Mutations in a minibinder against a TfoX N-terminal domain-containing protein

The target is a TfoX N-terminal domain-containing protein from Alphaproteobacteria.

Target sequence: MQRFVAPLPETREVAIMAKAEPSAFVRHIQDELSDLGPVQIDRFFGGWAYVVADKRFAVSIKDRLYFRVDQALKDALITEGCQPFTYEKGGKTVVVHRFYEAPVDCLDDRDALLHWAGRALSAEDDELRG

Starting binder sequence: SEREAIREVKRELAREAEKGPYIDREKFERLMQYLRDNGVSEEIVRELENIARFAEAPYQMAADYLEMLLQ

Computed backbone of the complex, before any changes:
């Protein structure tokens, strides 16, 4: 029987990360995307994936929005000047080529957001070129 | 313990990442069951399964996710 109410350090740390709630940014994007259909969110890599009809087509990580791309969408987002998702590992940068950051206009132009997200929702599962 | 299991699975995923980009689904599922058997929450296992399904380099990204949890 525990004699104080504080949770055990290991259980608390793991439980806190596993139970983190979506930010206001994530909930805002979820709401804006609802014209594509009911949007579910699910945990992904310390952030959240957006799901319509079992298709995971976008993610938010550290409150930055990324689309899951096929080759056509990747080429289009590169033309818009968008960069792939990256993260740091031991001083090295890891590039995740399957996810590209949404064009900045998506953050304050709902029509732009729905245009690009709709393309991500329709994207194929293909192999990507460099 | 839960953290020990996470550390062991992280190391195994990192070893597999060095071998190539493709995932051995049977081995991955055994590692997930090991985490469950050691008290790791279904939320963490689900997040790893999502990484395995959608990440381009699933072993590397899954190992990195577990490292983030240990910090």
């Amino acid at each position: 029987m525990q004699r104080f109410v504080a949770p055990l350090p290991e259980t608390r740390e793991v439980a806190i990360m596993a139970k983190a709630e979506p930010s206001a940014f994530v909930r805002h994007i979820q709401d804006e995307l609802s014209d594509l259909g009911p949007v579910q969110i699910d945990r992904f890599f310390g952030g959240w994936a957006y799901v319509v009809a079992d298709k995971r087509f976008a993610v938010s990580i550290k409150d930055r929005l990324y689309f899951r791309v096929d080759q056509a969408l990747k080429d289009a987002l590169i033309t818009e000047g968008c960069q792939p998702f990256t993260y740091e590992k031991g001083g090295k940068t890891v590039v995740v080529h399957r996810f590209y950051e949404a064009p900045v206009d998506c953050l304050d132009d709902r029509d732009a957001l729905l245009h690009w997200a709709g393309r991500a929702l329709s994207a194929e599962d293909d192999e990507l070129r460099g | 313990s839960e953290r020990e299991a996470i550390r062991e699975v992280k190391r195994e995923l990192a070893r597999e990442a060095e071998k190539g980009p493709y995932i051995d689904r049977e081995k991955f599922e055994r590692l997930m069951q090991y985490l469950r058997d050691n008290g790791v929450s279904e939320e963490i296992v689900r997040e790893l399964e999502n990484i395995a399904r959608f990440a381009e380099a699933p072993y590397q990204m899954a190992a990195d996710y577990l490292e983030m949890l240990l910090q």

All structures and binding effects described here are predicted by computation, and none is measured in the laboratory.

1. F54K decreases predicted affinity sharply. In the parent sequence, Phe54 on the binder's third helix lies against the target's Phe44, Arg56 and Arg68. The mutant has no reliable binding pose. Lysine removes the aromatic face and brings a positive charge toward those arginines, so lost packing and repulsion are both plausible causes.

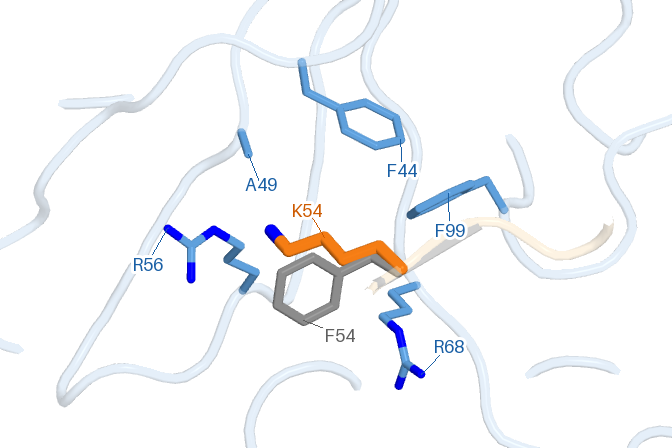
F54K near target Phe44, Arg56 and Arg68, with the old side chain gray, the new one orange and target residues blue. Only one of the repeated predictions is pictured each time, with dashes for its possible hydrogen bonds; some don't hold up in repeat predictions, and the text doesn't count them.

2. E4Y with E47K has a strongly negative predicted effect. Binder Glu4, in the first helix, has no stable target contact. Glu47, in the third, rests against target Arg43, Phe44 and Phe45 and hydrogen-bonds to the backbone of Phe45 and Gly46. The mutant cannot be placed with confidence. E47K is the likelier cause, since lysine cannot accept hydrogen bonds from backbone NH groups, but the mutations are not tested separately.

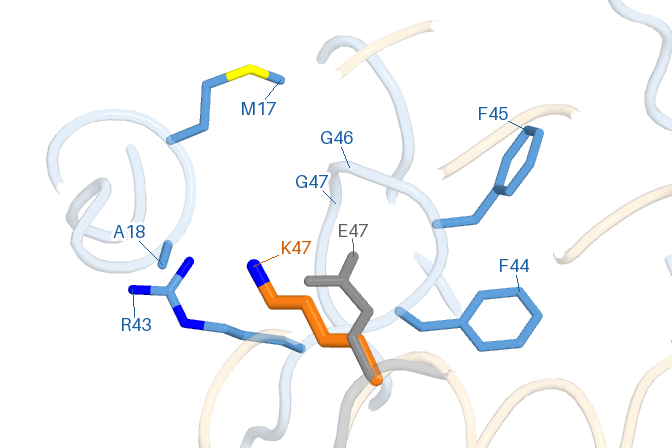
E47K beside target Arg43, Phe44, Phe45 and Gly46.

3. Q60D with M68F leaves predicted affinity about the same. Both sit in the binder's fourth helix. Gln60 only grazes target Tyr87, Lys89 and Val94, and Asp60 makes no lasting contact. Phe68 keeps methionine's packing against target Phe45 and also reaches Tyr87. An aromatic ring seems to fit here, but the pair brings no net gain and is not kept.

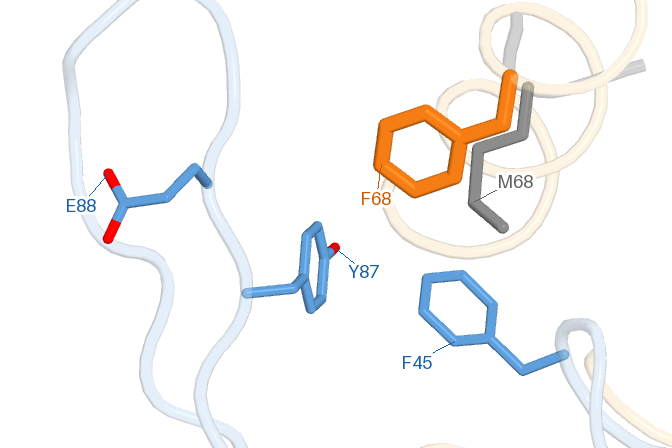
M68F near target Phe45 and Tyr87.

4. With I51T and D64Q, predicted affinity falls steeply. Binder Ile51, in the third helix, packs against target Phe44 and Phe45. Asp64, in the fourth, lies against target Tyr87 and Lys89, forming a hydrogen bond to the tyrosine and a salt bridge to the lysine. No dependable pose emerges for the mutant. Threonine offers less hydrophobic surface and glutamine has no charge, so either could be responsible.

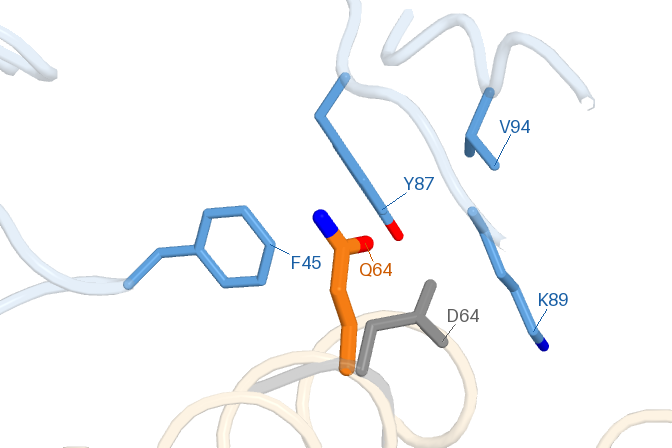
D64Q near target Tyr87 and Lys89.

5. The predicted effect of L69D is large and negative. Leu69, near the end of the binder's fourth helix, touches target Met17, and with aspartate the binding mode becomes uncertain. A carboxylate is costly to strip of water and probably makes a poor partner for the nonpolar methionine.

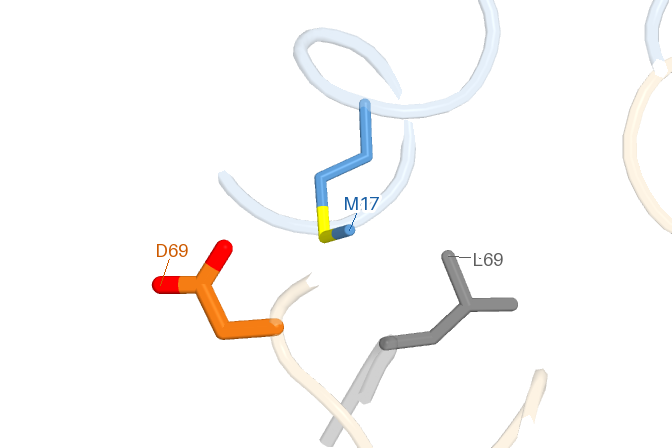
L69D beside target Met17.

6. I6V with L69G decreases predicted affinity. Binder Ile6, in the first helix, brushes target Val14, while Val6 has no consistent contact. Gly69 gives up the packing on target Met17 and only skims Ile16. The binder moves: Phe54 gains a backbone hydrogen bond to target Arg68, Glu67 pairs with target Lys89, and Leu70 meets target Phe45 as Met68 leaves it. Together with L69D, this suggests that position 69 needs a hydrophobic side chain, although I6V may contribute.

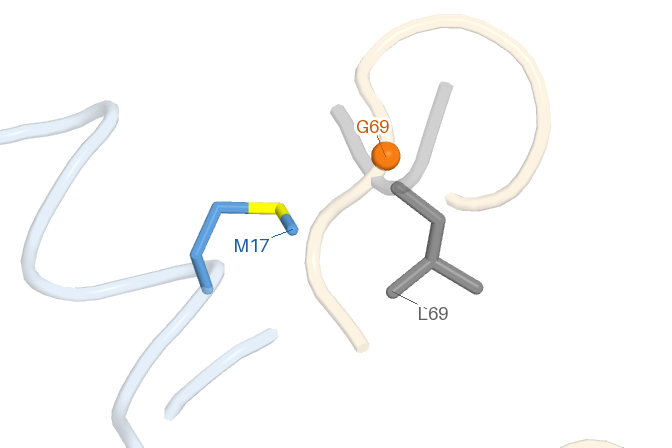
L69G beside target Met17.

7. F54V with Q60A lowers predicted affinity greatly. The mutant yields no trustworthy pose. Binder Gln60 has only marginal contacts, so suspicion falls mainly on position 54. Valine is hydrophobic but probably too short to span target Phe44, Arg56 and Arg68 as phenylalanine does, and its branching suits a helix less well.

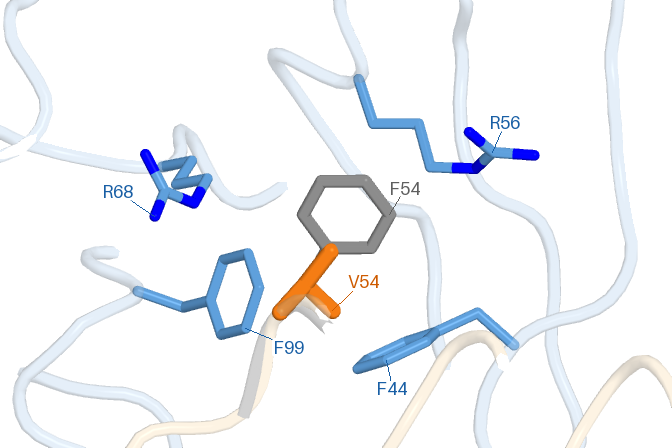
F54V near target Phe44, Arg56 and Arg68.

8. For D64W, the predicted effect is strongly negative. The binder's position on the target is no longer well defined. Tryptophan cannot replace the salt bridge from Asp64 to target Lys89, and its bulk may crowd the spot where aspartate hydrogen-bonds to target Tyr87.

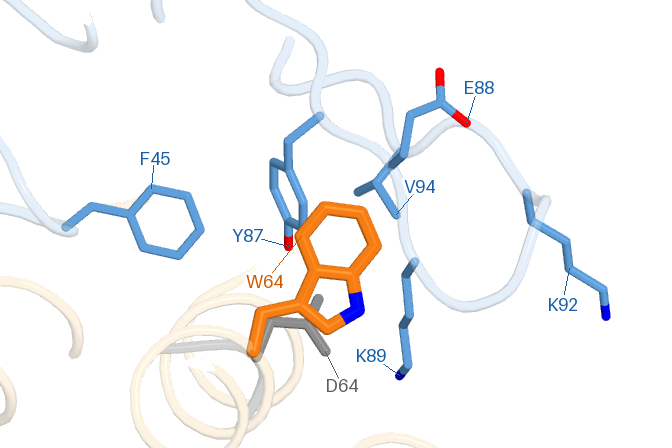
D64W near target Phe45, Tyr87 and Lys89.

9. N50S with F54Y is roughly neutral for predicted affinity. In the third helix, binder Asn50 hydrogen-bonds to target Asp42 and the Arg43 backbone. Ser50 keeps the backbone bond and trades Asp42 for Arg56. Tyr54 still packs against target Phe44 and Arg56, though not Arg68. As the pose shifts, binder Arg46 loses its salt bridge to target Asp42, and Glu47 its packing on target Phe44. The pair is not kept, but it suggests that an aromatic ring is what matters at position 54.

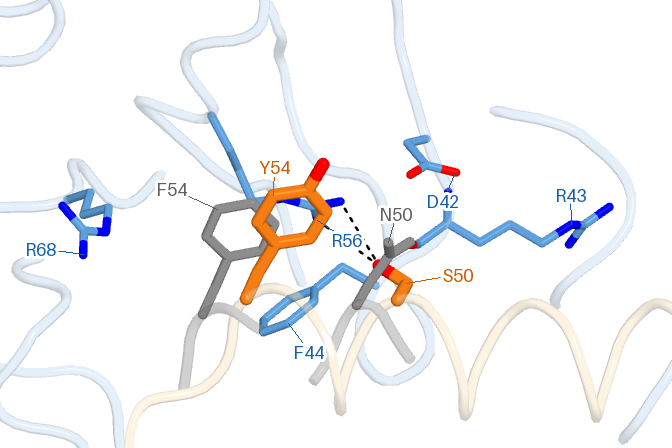
N50S and F54Y near target Asp42, Arg43, Phe44 and Arg56.

10. Predicted affinity drops sharply with R46A and E47P. No convincing pose is found. Alanine removes the salt bridge from binder Arg46 to target Asp42, along with an unfavorable approach to target Arg56. Proline removes the carboxylate that binds the backbone of target Phe45 and Gly46, and may also distort the third helix. Their separate shares are unknown.

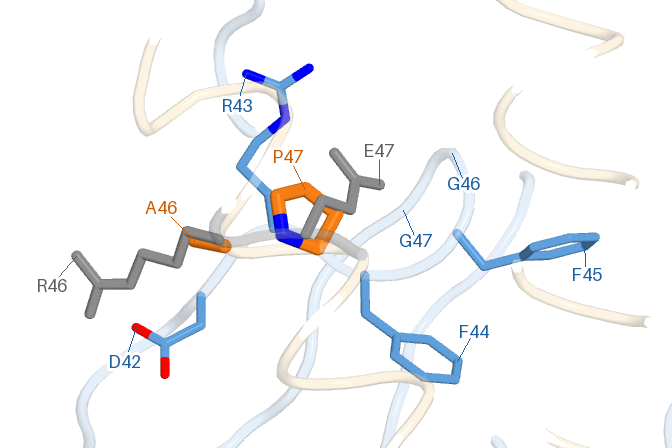
R46A and E47P near target Asp42, Arg43, Phe45 and Gly46.

11. D64Y causes a large decrease in predicted affinity. The modelled placement is again unreliable. Tyrosine can form hydrogen bonds, but it is bulky and uncharged. Glutamine, tryptophan and tyrosine all lack aspartate's charge, which suggests that pairing with target Lys89, beside Tyr87, is important.

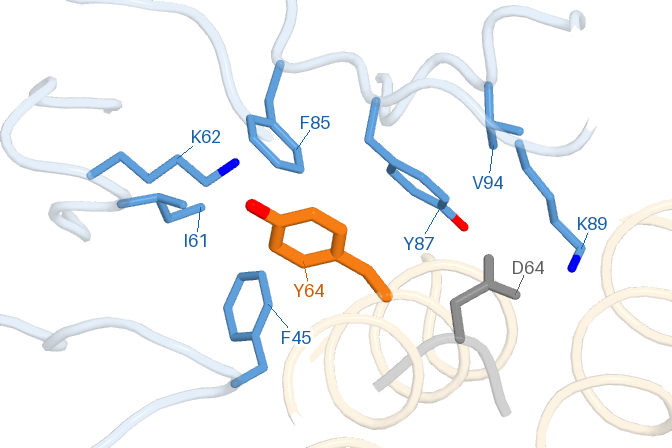
D64Y near target Phe45, Tyr87 and Lys89.

12. E43R has little predicted effect. Binder Glu43, in the third helix, touches target Ala18 and forms a salt bridge with target Arg43. The new arginine packs against that same target arginine despite their like charges. The salt bridge therefore appears dispensable, perhaps because water screens it. The parent sequence stays as it is.

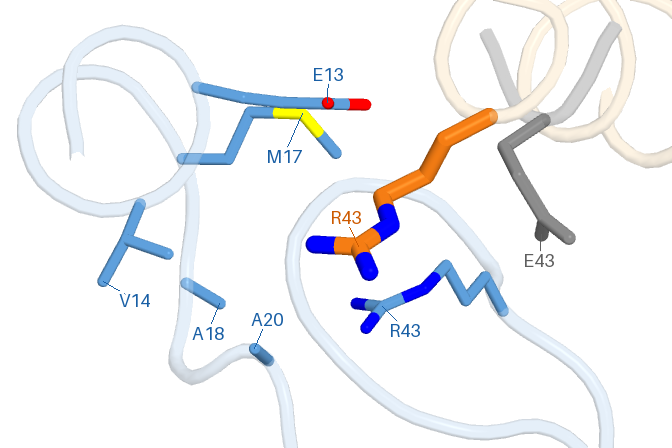
E43R near target Ala18 and Arg43.

13. E56D increases predicted affinity. Binder Glu56, in the loop between the third and fourth helices, forms a salt bridge with target Arg98. Asp56 keeps that bridge and also packs against the arginine. The shorter side chain may hold the same charge closer, with less flexibility to lose on binding. This mutant becomes the parent sequence.

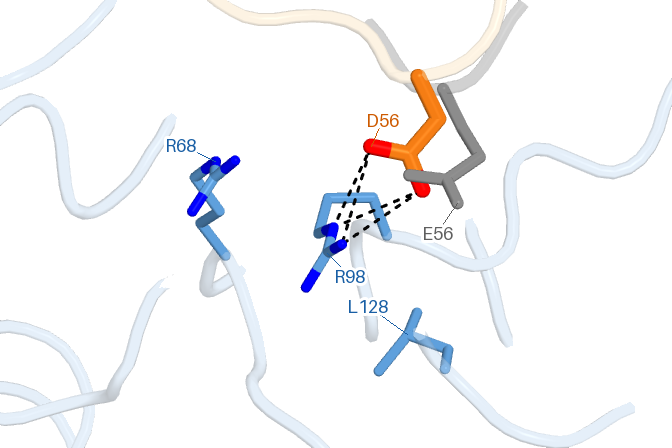
E56D near target Arg68 and Arg98.

14. The predicted effect of K10L with Q60E is positive. Position 10, in the binder's first helix, has no persistent target contact with either side chain. Gln60 only grazes target Lys89, whereas Glu60 forms a salt bridge with target Lys92 and rests on Val94. Glutamate may reach where the earlier, shorter Asp60 does not, although K10L could also contribute.

The pose changes too. Binder Asn50 now packs against target Phe44, and binder Arg53 and Phe54 gain backbone hydrogen bonds to target Arg68. Binder Glu43, Arg46 and Glu47 lose their respective contacts with target Arg43, Asp42 and Phe44. Both mutations join E56D in the parent sequence.

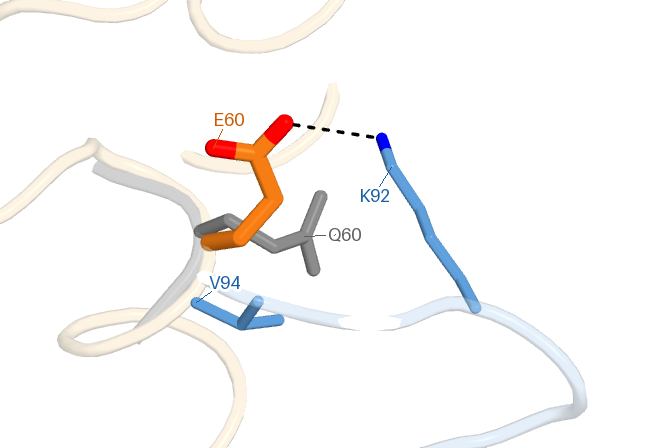
Q60E near target Lys92 and Val94.

15. N50Y with I51K reduces predicted affinity severely. Binder Asn50 and Ile51 both lie against target Phe44 in the parent sequence, and the mutant has no credible pose. Tyrosine may be too large for position 50, while lysine puts a charge against a hydrophobic ring. Either could explain the loss.

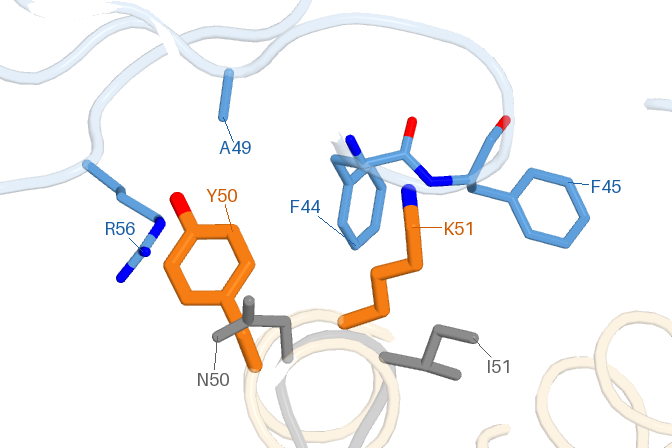
N50Y and I51K near target Phe44, Phe45 and Arg56.

16. With Y34K, predicted affinity decreases. Neither side chain at this position in the binder's second helix holds a target contact, yet the pose shifts. Binder Glu43 and Ile44 meet target Ala18, and Arg46 regains target Asp42, while the Asn50 packing on target Phe44 and the backbone bonds to target Arg68 disappear. Direct contacts do not explain the result; Tyr34 may support the binder's own fold.

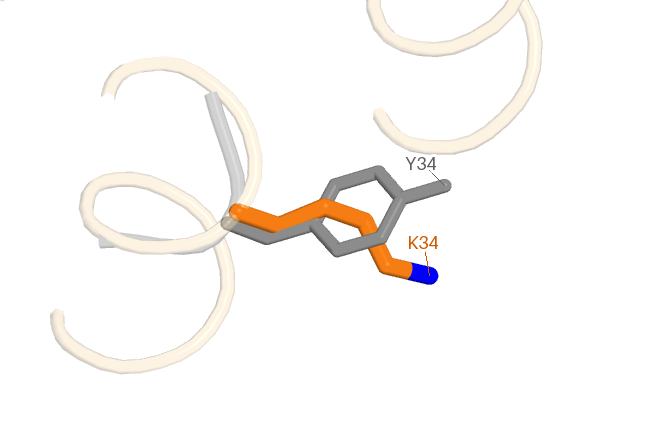
Y34K, with no target residue close enough to be drawn.

17. M61G has a large negative predicted effect. Binder Met61, in the fourth helix, nestles against target Phe44, Phe45 and Tyr87, and the glycine mutant cannot be positioned reliably. Methionine's flexible, nonpolar chain suits this aromatic cluster. Glycine probably leaves a cavity and may loosen the helix.

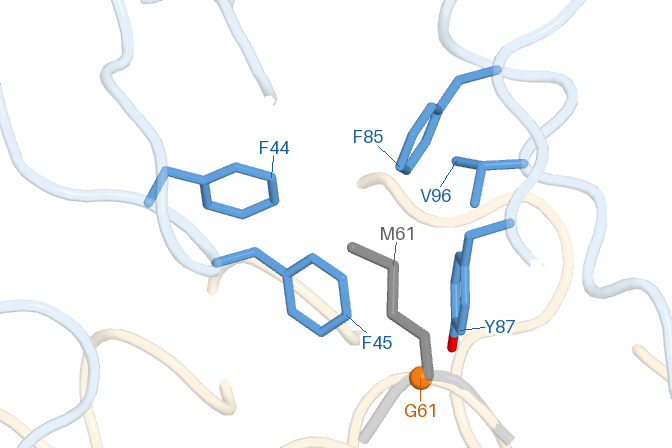
M61G near target Phe44, Phe45 and Tyr87.

18. Predicted affinity decreases steeply with E47F. In the current parent sequence, binder Glu47 hydrogen-bonds to the backbone of target Phe45. The phenylalanine side chain cannot do this, and no well-supported pose remains. Despite the neighboring target rings, this site seems to need a hydrogen-bond acceptor, consistent with the lysine and proline mutants.

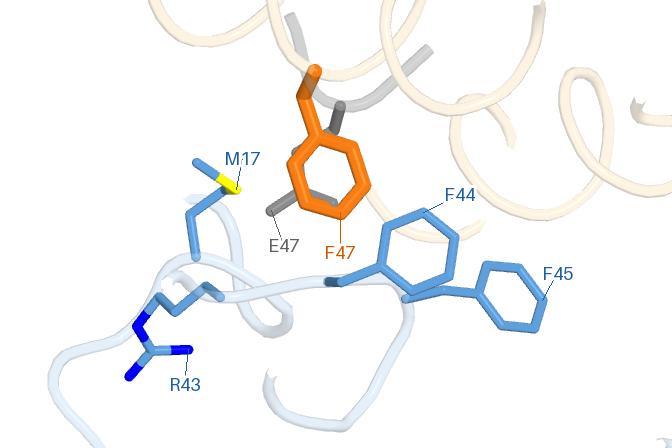
E47F near target Arg43, Phe44 and Phe45.

19. E47D raises predicted affinity. Where Glu47 bonds only to the backbone of target Phe45, Asp47 bonds to the backbone of Phe44, Phe45 and Gly46, packs against Arg43 and Phe45, and forms a salt bridge with Arg43. The shorter carboxylate appears to fit this target loop more closely.

The binder also shifts. Its Glu43 meets target Ala20, Ile44 meets target Ala18 and Arg46 pairs with target Asp42, while the Asn50 packing on target Phe44 and the backbone bonds to target Arg68 are lost. A similar rearrangement accompanies Y34K, so the gain probably comes from Asp47's own contacts. The mutation is kept.

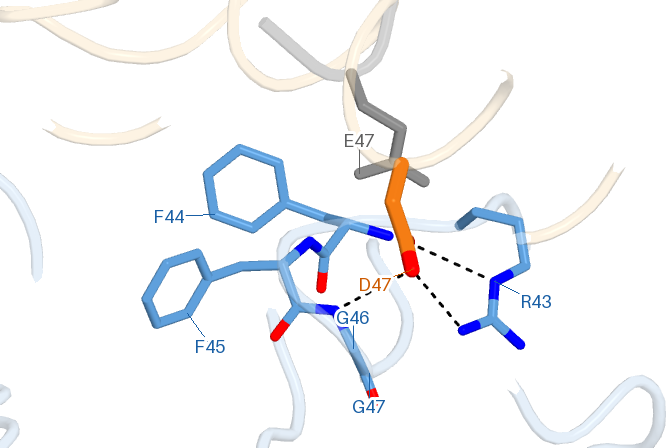
E47D beside target Arg43, Phe44, Phe45 and Gly46.

The best design overall carries K10L, E47D, E56D and Q60E. Its predicted affinity is far higher than that of the starting binder, and its interface is modelled with confidence.

Final binder sequence: SEREAIREVLRELAREAEKGPYIDREKFERLMQYLRDNGVSEEIVRDLENIARFADAPYEMAADYLEMLLQ

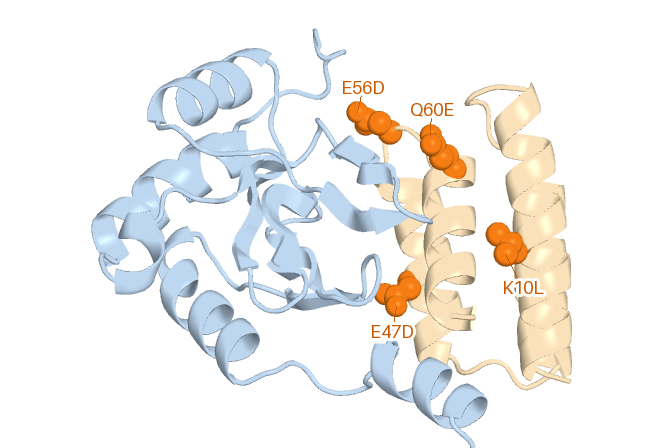
The final complex, with the target pale blue, the binder pale orange and side chains that differ from the start as orange spheres.

Against this target, the predictions favor a hydrophobic center bordered by well-placed carboxylates, presented mainly by the binder's third and fourth helices. Binder Ile51 and Met61 cover target Phe44 and Phe45, while Tyr65, Met68 and Leu69 extend the nonpolar surface to target Met17. Position 54 appears to need an aromatic ring, phenylalanine or tyrosine, against target Arg56.

Aspartate is favored at binder position 47 for the target's backbone from Phe44 to Gly46, at 56 for target Arg98, and at 64 for target Tyr87 and Lys89. A small polar residue suits position 50, and position 43 tolerates charge reversal. Glu60 with Leu10 is also favored, though neither is tested alone and the bridge to target Lys92 is not a clear feature of the final pose.

The predictions argue against replacing the acids at 47 or 64 with bulky or uncharged residues, putting charges at 51, 54 or 69, and cutting back the side chains at 54, 61 or 69. They also favor keeping Tyr34, even though it makes no steady contact with the target.